Substitutions in a minibinder against an AsnC/Lrp ligand-binding domain protein

The target is a protein containing the ligand-binding domain of the AsnC/Lrp family of transcription regulators. Its binding site combines a largely hydrophobic β-sheet face with neighboring loops and a helix near the C-terminus.

Target sequence: MVTAIVFVNAETDRIPEVAQEIADLDGVTEVYSVTGAIDLVAMVRVRELDDLSAVVSDRLNKVGGIIETETHIAFRAFSKHDLEAAFSLGS

The binder is an 80-residue minibinder that meets this site with three helices.

Starting sequence: SEPRRLLGQLVSAKGSAEDPLSKQLALFFLLELLEGMAEVDSPESERRTTELGRSLLARFRAAEERWRRREAAASGAHHQ

Modelled complex:
């Protein structure tokens, strides 16, 4: 199982339509509208890395009204506990 | 606060983070919150996911502050 988080910026007048089109793609499990510099956040869950490439490179890029995407693959090689410990736990 | 609002704050926090370790930590926290949001099916699970989002954001800010202090100390590490 490969998980990625995709940040999407879209043409302002098409954000709801872009969100729906992205949500309908195979492999996209969640899409949320957010405020700030990024318009949409999509979660992608696929079986293999090649399947992720199909979603992001083939299907996602064909959605009209997308200005820019940024894909972040979530690897489980390190625990968040180990990363958080590297900063000295202050909370 | 609603989990979606907290999600937006974490996205913004990742975007403004300047170092690779903070960016990676924010990505893990975003994933954890998104997983919790996908499972919301009741007011109780929504409250639990809201508490999760608040905790993740607070933990990220604390870790980010420690990194900034270490960077400041490293930049000012001289005989003064």
């Amino acid at each position: 199982m490969v998980t990625a988080i995709v940040f999407v910026n879209a043409e302002t007048d098409r954000i709801p339509e872009v969100a729906q089109e992205i949500a309908d793609l195979d492999g996209v499990t969640e899409v949320y509208s957010v405020t700030g510099a990024i318009d949409l956040v999509a979660m992608v869950r696929v079986r293999e890395l090649d399947d992720l490439s199909a979603v992001v490179s083939d299907r996602l890029n064909k959605v009209g009204g997308i200005i820019e995407t940024e894909t972040h693959i979530a690897f489980r090689a390190f625990s968040k506990h180990d990363l958080e410990a590297a900063f000295s736990l202050g909370s | 606060s609603e989990p979606r609002r907290l999600l937006g704050q974490l996205v913004s926090a990742k975007g403004s983070a300047e170092d690779p370790l903070s960016k990676q930590l924010a990505l893990f926290f975003l994933l954890e919150l998104l997983e919790g949001m996908a499972e919301v099916d009741s007011p109780e699970s929504e409250r639990r996911t809201t508490e999760l989002g608040r905790s993740l954001l607070a933990r990220f800010r604390a870790a980010e502050e420690r990194w900034r202090r270490r960077e400041a100390a490293a930049s000012g590490a001289h005989h003064q």

All structures and outcomes here are computational predictions, and none has been tested experimentally. Each mutant is made from, and compared with, the working design, meaning the best design up to that point. Substitutions carry forward only where stated.

1. Met37, on binder helix 2, rests against target Tyr32. What does Met37→Gly do? Result: The substitution is predicted to be strongly deleterious, and the binder can no longer be placed reliably on the target. Glycine probably leaves the aromatic ring uncovered, and its flexibility may also loosen the helix.

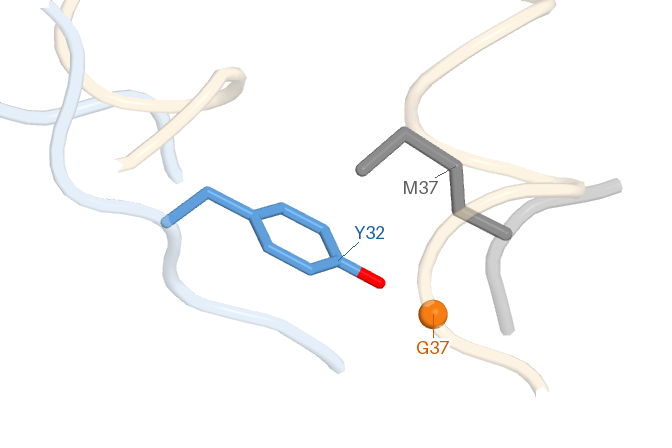
Met37→Gly, with the mutant laid onto the earlier pose, showing the old side chain in gray, the new residue in orange and target Tyr32 in blue. Only one of the repeated predictions is pictured each time, with dashes for its possible hydrogen bonds; the text counts only contacts that most of the models share.

2. Lys14, on binder helix 1, lies against target Phe7 and His72. How does Lys14→Gln fare? Result: It is predicted to be beneficial, and this mutant becomes the working design. Gln14 only grazes those two residues, while binder Leu25, Phe28 and Phe29 gain contacts with target Leu83, Ser79 and Glu84, respectively. An uncharged polar group may suit this spot better than a positive charge.

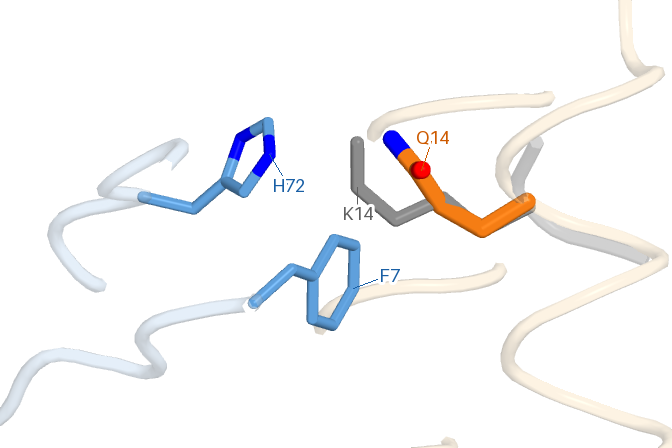
Lys14→Gln beside target Phe7 and His72.

3. What follows from Leu27→Lys, at a position on binder helix 2 that touches target His72? Result: The effect is predicted to be severely deleterious. No dependable binding arrangement emerges, plausibly because lysine brings a charge to a hydrophobic part of the sheet, where shedding water is costly.

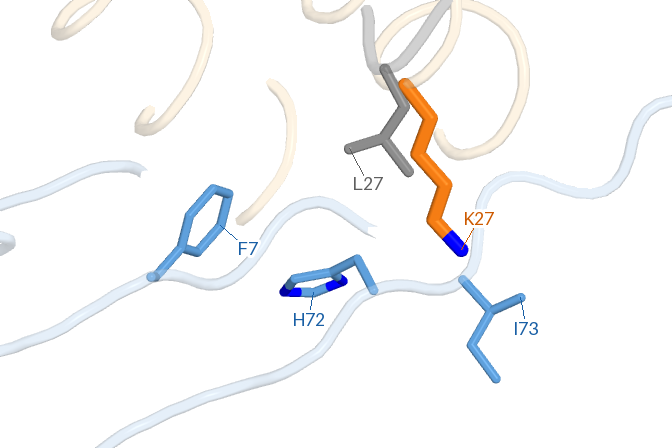
Leu27→Lys with target Phe7, His72 and Ile73.

4. Leu30, on binder helix 2, contacts target Phe7. What is the effect of Leu30→Tyr? Result: Tyrosine is predicted to be strongly deleterious, leaving the binder's placement uncertain. Its large ring and polar hydroxyl probably fit poorly in a space suited to an aliphatic side chain.

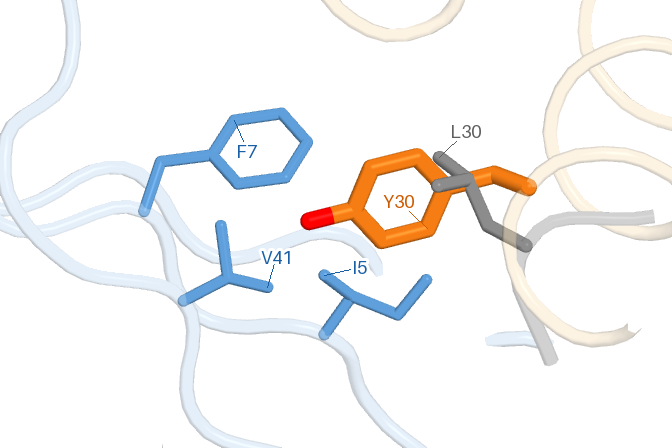
Leu30→Tyr with target Ile5, Phe7 and Val41.

5. Val11, on binder helix 1, sits against target Phe7 and Ile38. How does Val11→Ile compare? Result: This mutant is predicted to be deleterious. Ile11 keeps both partners and also reaches target Val34 and Val41, but binder Phe29 loses target Glu84. The extra carbon may shift the binder enough to disturb the fit elsewhere, so added local contacts need not improve a design.

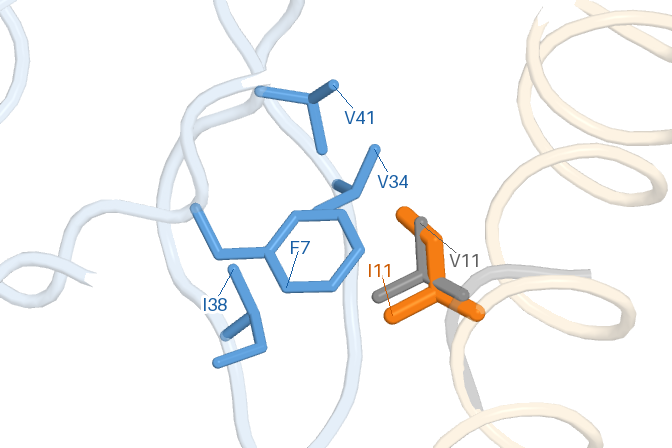
Val11→Ile among target Phe7, Val34, Ile38 and Val41.

6. What happens when Leu30→Pro replaces the binder leucine that meets target Phe7? Result: The change is predicted to be highly deleterious, with no reliable model of the complex. Proline lacks the backbone amide hydrogen needed for helical hydrogen bonding, so it likely distorts helix 2 in the middle of the interface.

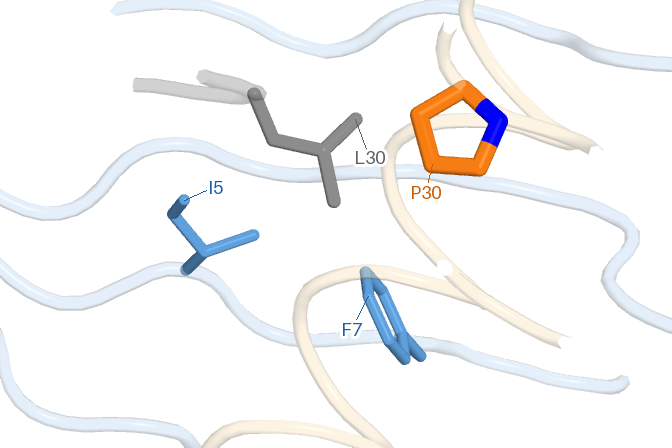
Leu30→Pro near target Ile5 and Phe7, with the mutant laid onto the earlier pose.

7. Gln24, on binder helix 2, touches Leu83 of the target helix. What does Gln24→Phe do? Result: It is predicted to be deleterious. Phe24 finds no lasting partner, and binder Leu25, Phe28 and Phe29 lose contacts with target Glu84, Ser79 and Lys80, respectively. The rigid ring seems to unsettle packing along the target helix.

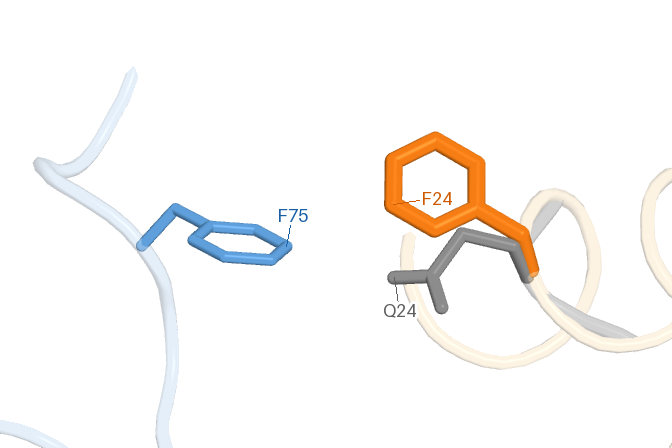
Gln24→Phe near target Phe75, with the earlier binder laid onto the new pose.

8. How does Met37→Ile fare, given that the binder's methionine lies on target Tyr32? Result: Isoleucine is predicted to be deleterious. It still touches Tyr32, but binder Leu25, Phe28 and Ala38 part from target Glu84, Ser79 and Glu30, respectively. A shorter side chain that branches next to the backbone (β-branched) may reach the ring only if the binder shifts.

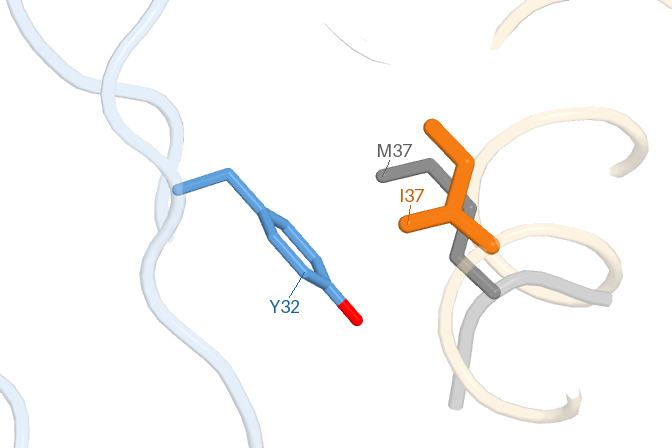
Met37→Ile beside target Tyr32.

9. Binder Val11 contacts target Phe7 and Ile38. What is the outcome of Val11→Phe? Result: The mutant is predicted to be severely deleterious, and its position on the target is unresolved. Taken with the isoleucine result, this suggests a tight space where the penalty grows with side-chain size.

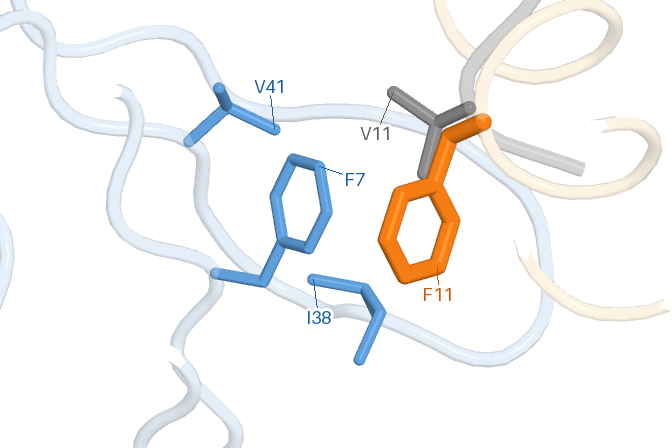
Val11→Phe with target Phe7, Ile38 and Val41.

10. In the working design, Leu31 on helix 2 lightly brushes target Thr3, Ile5, Met43 and Ala74. What does Leu31→Val do? Result: Valine is predicted to be beneficial and joins Gln14 in the working design. Val31 settles against target Thr3 and Ile5, while binder Gln14 gains contact with target Phe7 and binder Leu27 with target Ile5. Binder Phe28 loses target Ser79, and binder Leu34 loses target Ile5 and Val41. The smaller side chain may let this part of the helix sit more snugly on the sheet.

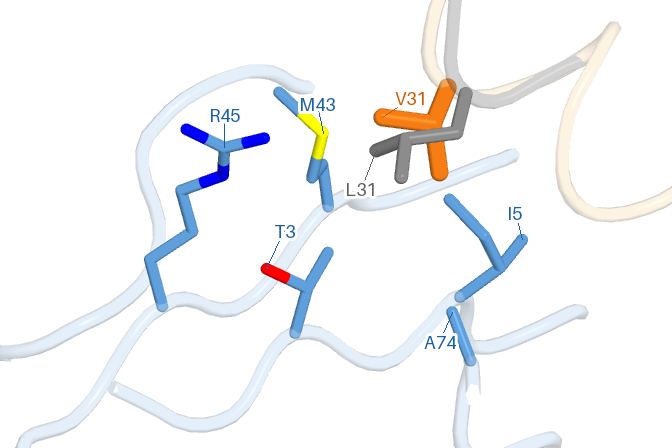
Leu31→Val with target Thr3, Ile5, Met43, Arg45 and Ala74.

11. Leu21, early in binder helix 2, leans on target Phe87. How does Leu21→Phe compare? Result: It is predicted to be neutral, so the working design stands. Phe21 touches target Phe78 and Leu83 as well as Phe87. Binder Phe28 gains target Ala74 and Ser79, and binder Arg66 hydrogen-bonds to target Ser88. These added contacts do not explain the unchanged outcome.

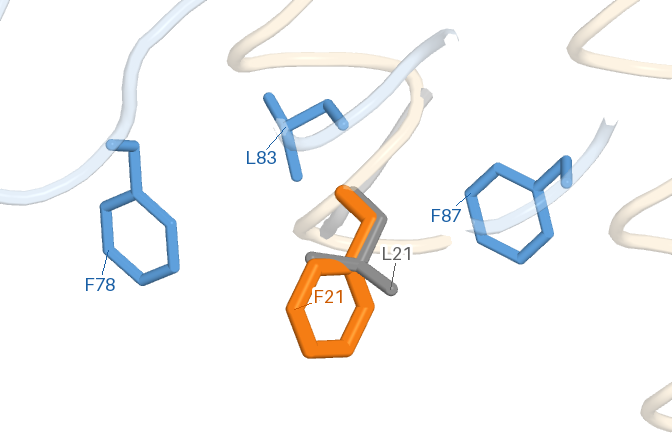
Leu21→Phe with target Phe78, Leu83 and Phe87.

12. Arg70, on binder helix 3, hydrogen-bonds to the backbone of target Ala86. What follows from Arg70→Ala? Result: The substitution is predicted to be neutral and is not kept. Ala70 makes no consistent contact with the target, suggesting that this peripheral hydrogen bond adds little, perhaps because water can replace it.

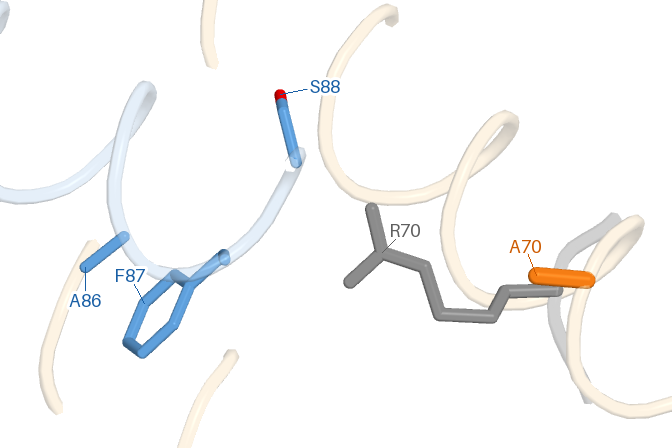
Arg70→Ala near target Ala86, Phe87 and Ser88.

13. What is the effect of Arg4→Val, where binder helix 1 touches target Ser33? Result: This mutant is predicted to be neutral, and Arg4 stays. Val4 contacts target Tyr32 instead, while binder Leu34 gains target Glu30 and binder Leu25 loses target Leu83. The gains and losses may roughly cancel.

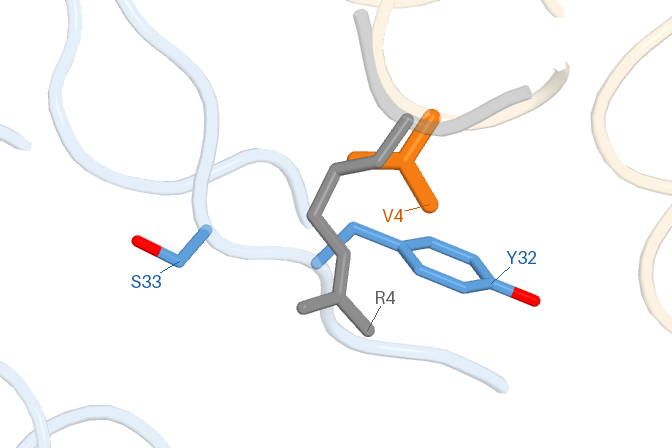
Arg4→Val beside target Tyr32 and Ser33.

14. Binder Met37 still rests on target Tyr32. How does Met37→Val fare? Result: Valine is predicted to be strongly deleterious. It keeps the Tyr32 contact, the backbone of binder Ala38 gains a hydrogen bond to that tyrosine, and binder Leu34 gains target Val41, while binder Arg4 loses target Ser33. These changes hardly account for so large an effect. The series at this position suggests that methionine's length and flexibility matter.

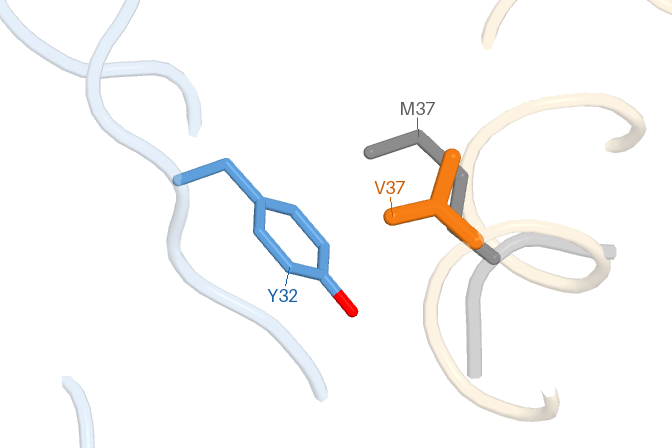
Met37→Val beside target Tyr32.

15. Phe29, on binder helix 2, spans Lys80 and Glu84 of the target helix. What does Phe29→Leu do? Result: The change is predicted to be deleterious. Leu29 retains only target Lys80. The broad ring probably covers the carbon stems of both charged residues in a way that leucine cannot.

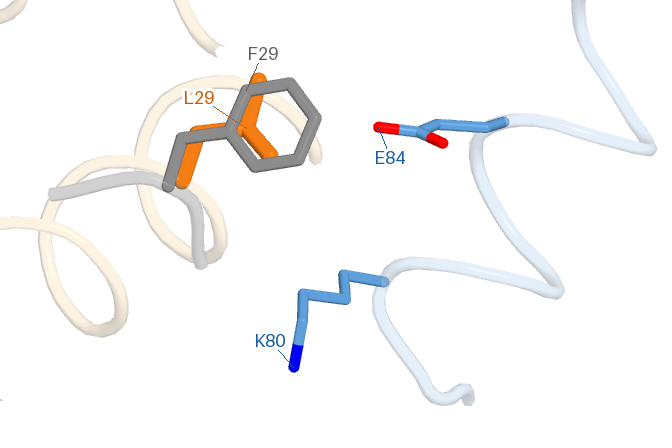
Phe29→Leu with target Lys80 and Glu84.

16. Binder Gln14 now lies against target Phe7. What happens with Gln14→Leu? Result: Leucine is predicted to be highly deleterious, although it touches both Phe7 and His72 of the target. Contacts alone give no explanation. Since lysine also trails glutamine, the position may prefer a side chain that is polar but uncharged.

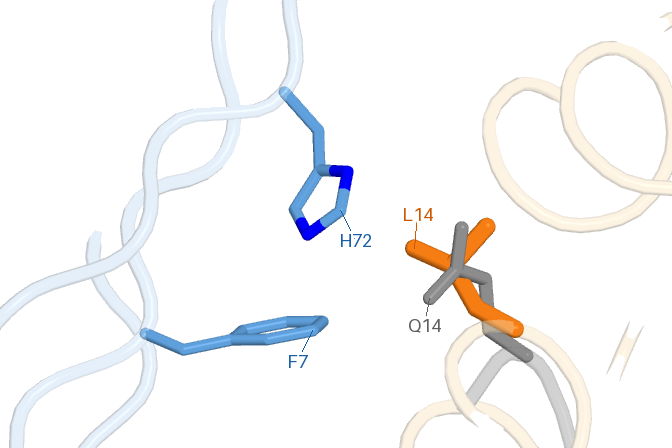
Gln14→Leu beside target Phe7 and His72.

17. Gly15, on binder helix 1, has no regular partner on the target. How does Gly15→Arg compare? Result: Arginine is predicted to be beneficial and enters the working design. Arg15 lies along target Phe7 and Ile38 and forms a salt bridge with target Glu70. Its long stem likely covers hydrophobic surface while its tip pairs with the acid, and replacing glycine may also steady the helix.

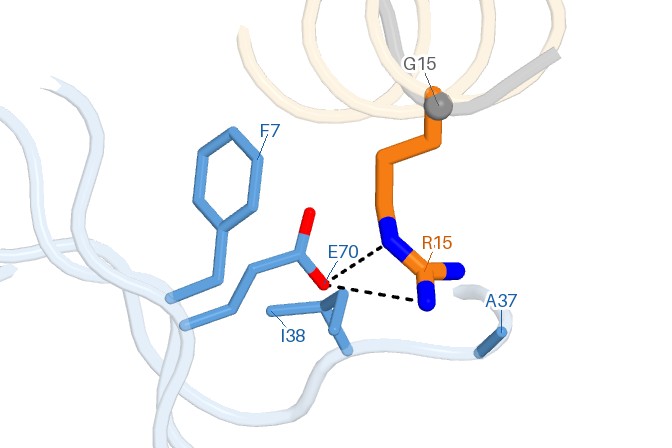
Gly15→Arg with target Phe7, Ala37, Ile38 and Glu70.

18. On binder helix 2, Leu30 touches target Phe7, and Leu34 touches target Tyr32 and Met43. On binder helix 3, Arg66 meets target Phe87 and Ser88. What does Leu30→Ile + Leu34→Met + Arg66→Ala do? Result: The combination is predicted to be beneficial, and all three substitutions are kept. Ile30 contacts target Ile5 as well as Phe7, Met34 adds target Val41 and Ala42 to the earlier partners, and Ala66 only skims target Phe87. Fuller coverage of the sheet may be responsible, but no substitution is tested alone, so none can take the credit.

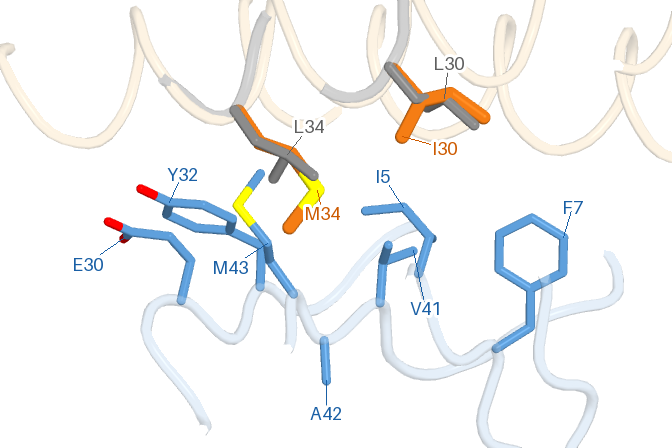
Leu30→Ile + Leu34→Met with target Ile5, Phe7, Glu30, Tyr32, Val41, Ala42 and Met43.

The best design overall carries Lys14→Gln + Gly15→Arg + Leu30→Ile + Leu31→Val + Leu34→Met + Arg66→Ala. It is predicted to be far better than the starting design, and its interface is modelled with confidence.

Final sequence: SEPRRLLGQLVSAQRSAEDPLSKQLALFFIVELMEGMAEVDSPESERRTTELGRSLLARFRAAEEAWRRREAAASGAHHQ

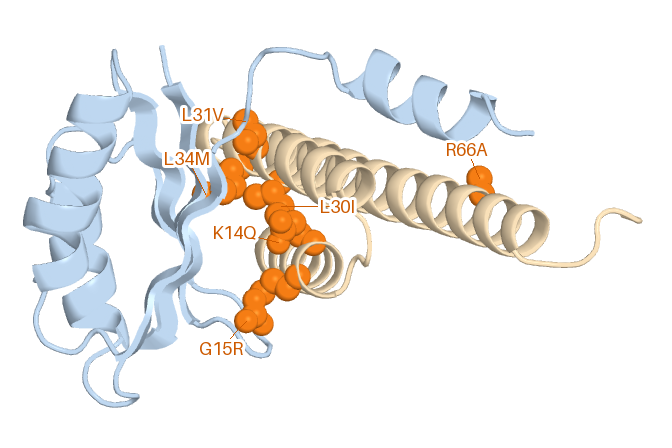
The whole final complex, with the target in pale blue, the binder in pale orange and side chains that differ from the start as orange spheres.

Against the target's sheet, the predictions favor closely fitted aliphatic side chains. Binder Val11, Leu27, Ile30, Val31 and Met34 together cover the patch around target Ile5, Phe7, Ile38, Val41 and Met43, with valine preferred to the larger residues tried at positions 11 and 31. Over target Tyr32, binder position 37 does best with a long, flexible methionine. Beside target Phe7, the favored binder residues are an uncharged, polar Gln14 and an Arg15 that reaches target Glu70.

Along the target helix, the predictions favor keeping binder Gln24 and the aromatic Phe29. Binder Leu25, Phe28 and Trp67 also pack there, and binder Glu32, Glu35 and Arg59 form modelled salt bridges with target Lys80, Arg45 and Glu84, respectively, although no mutant tests these six positions. Binder positions 4, 21 and 70 each tolerate the one substitution tried.

The predictions disfavor extra bulk at binder position 11, leucine at 14, phenylalanine at 24, lysine at 27, leucine at 29, tyrosine or proline at 30, and glycine or β-branched residues at 37. Overall, they reward side chains whose size and polarity match the local surface more consistently than side chains that simply add contacts.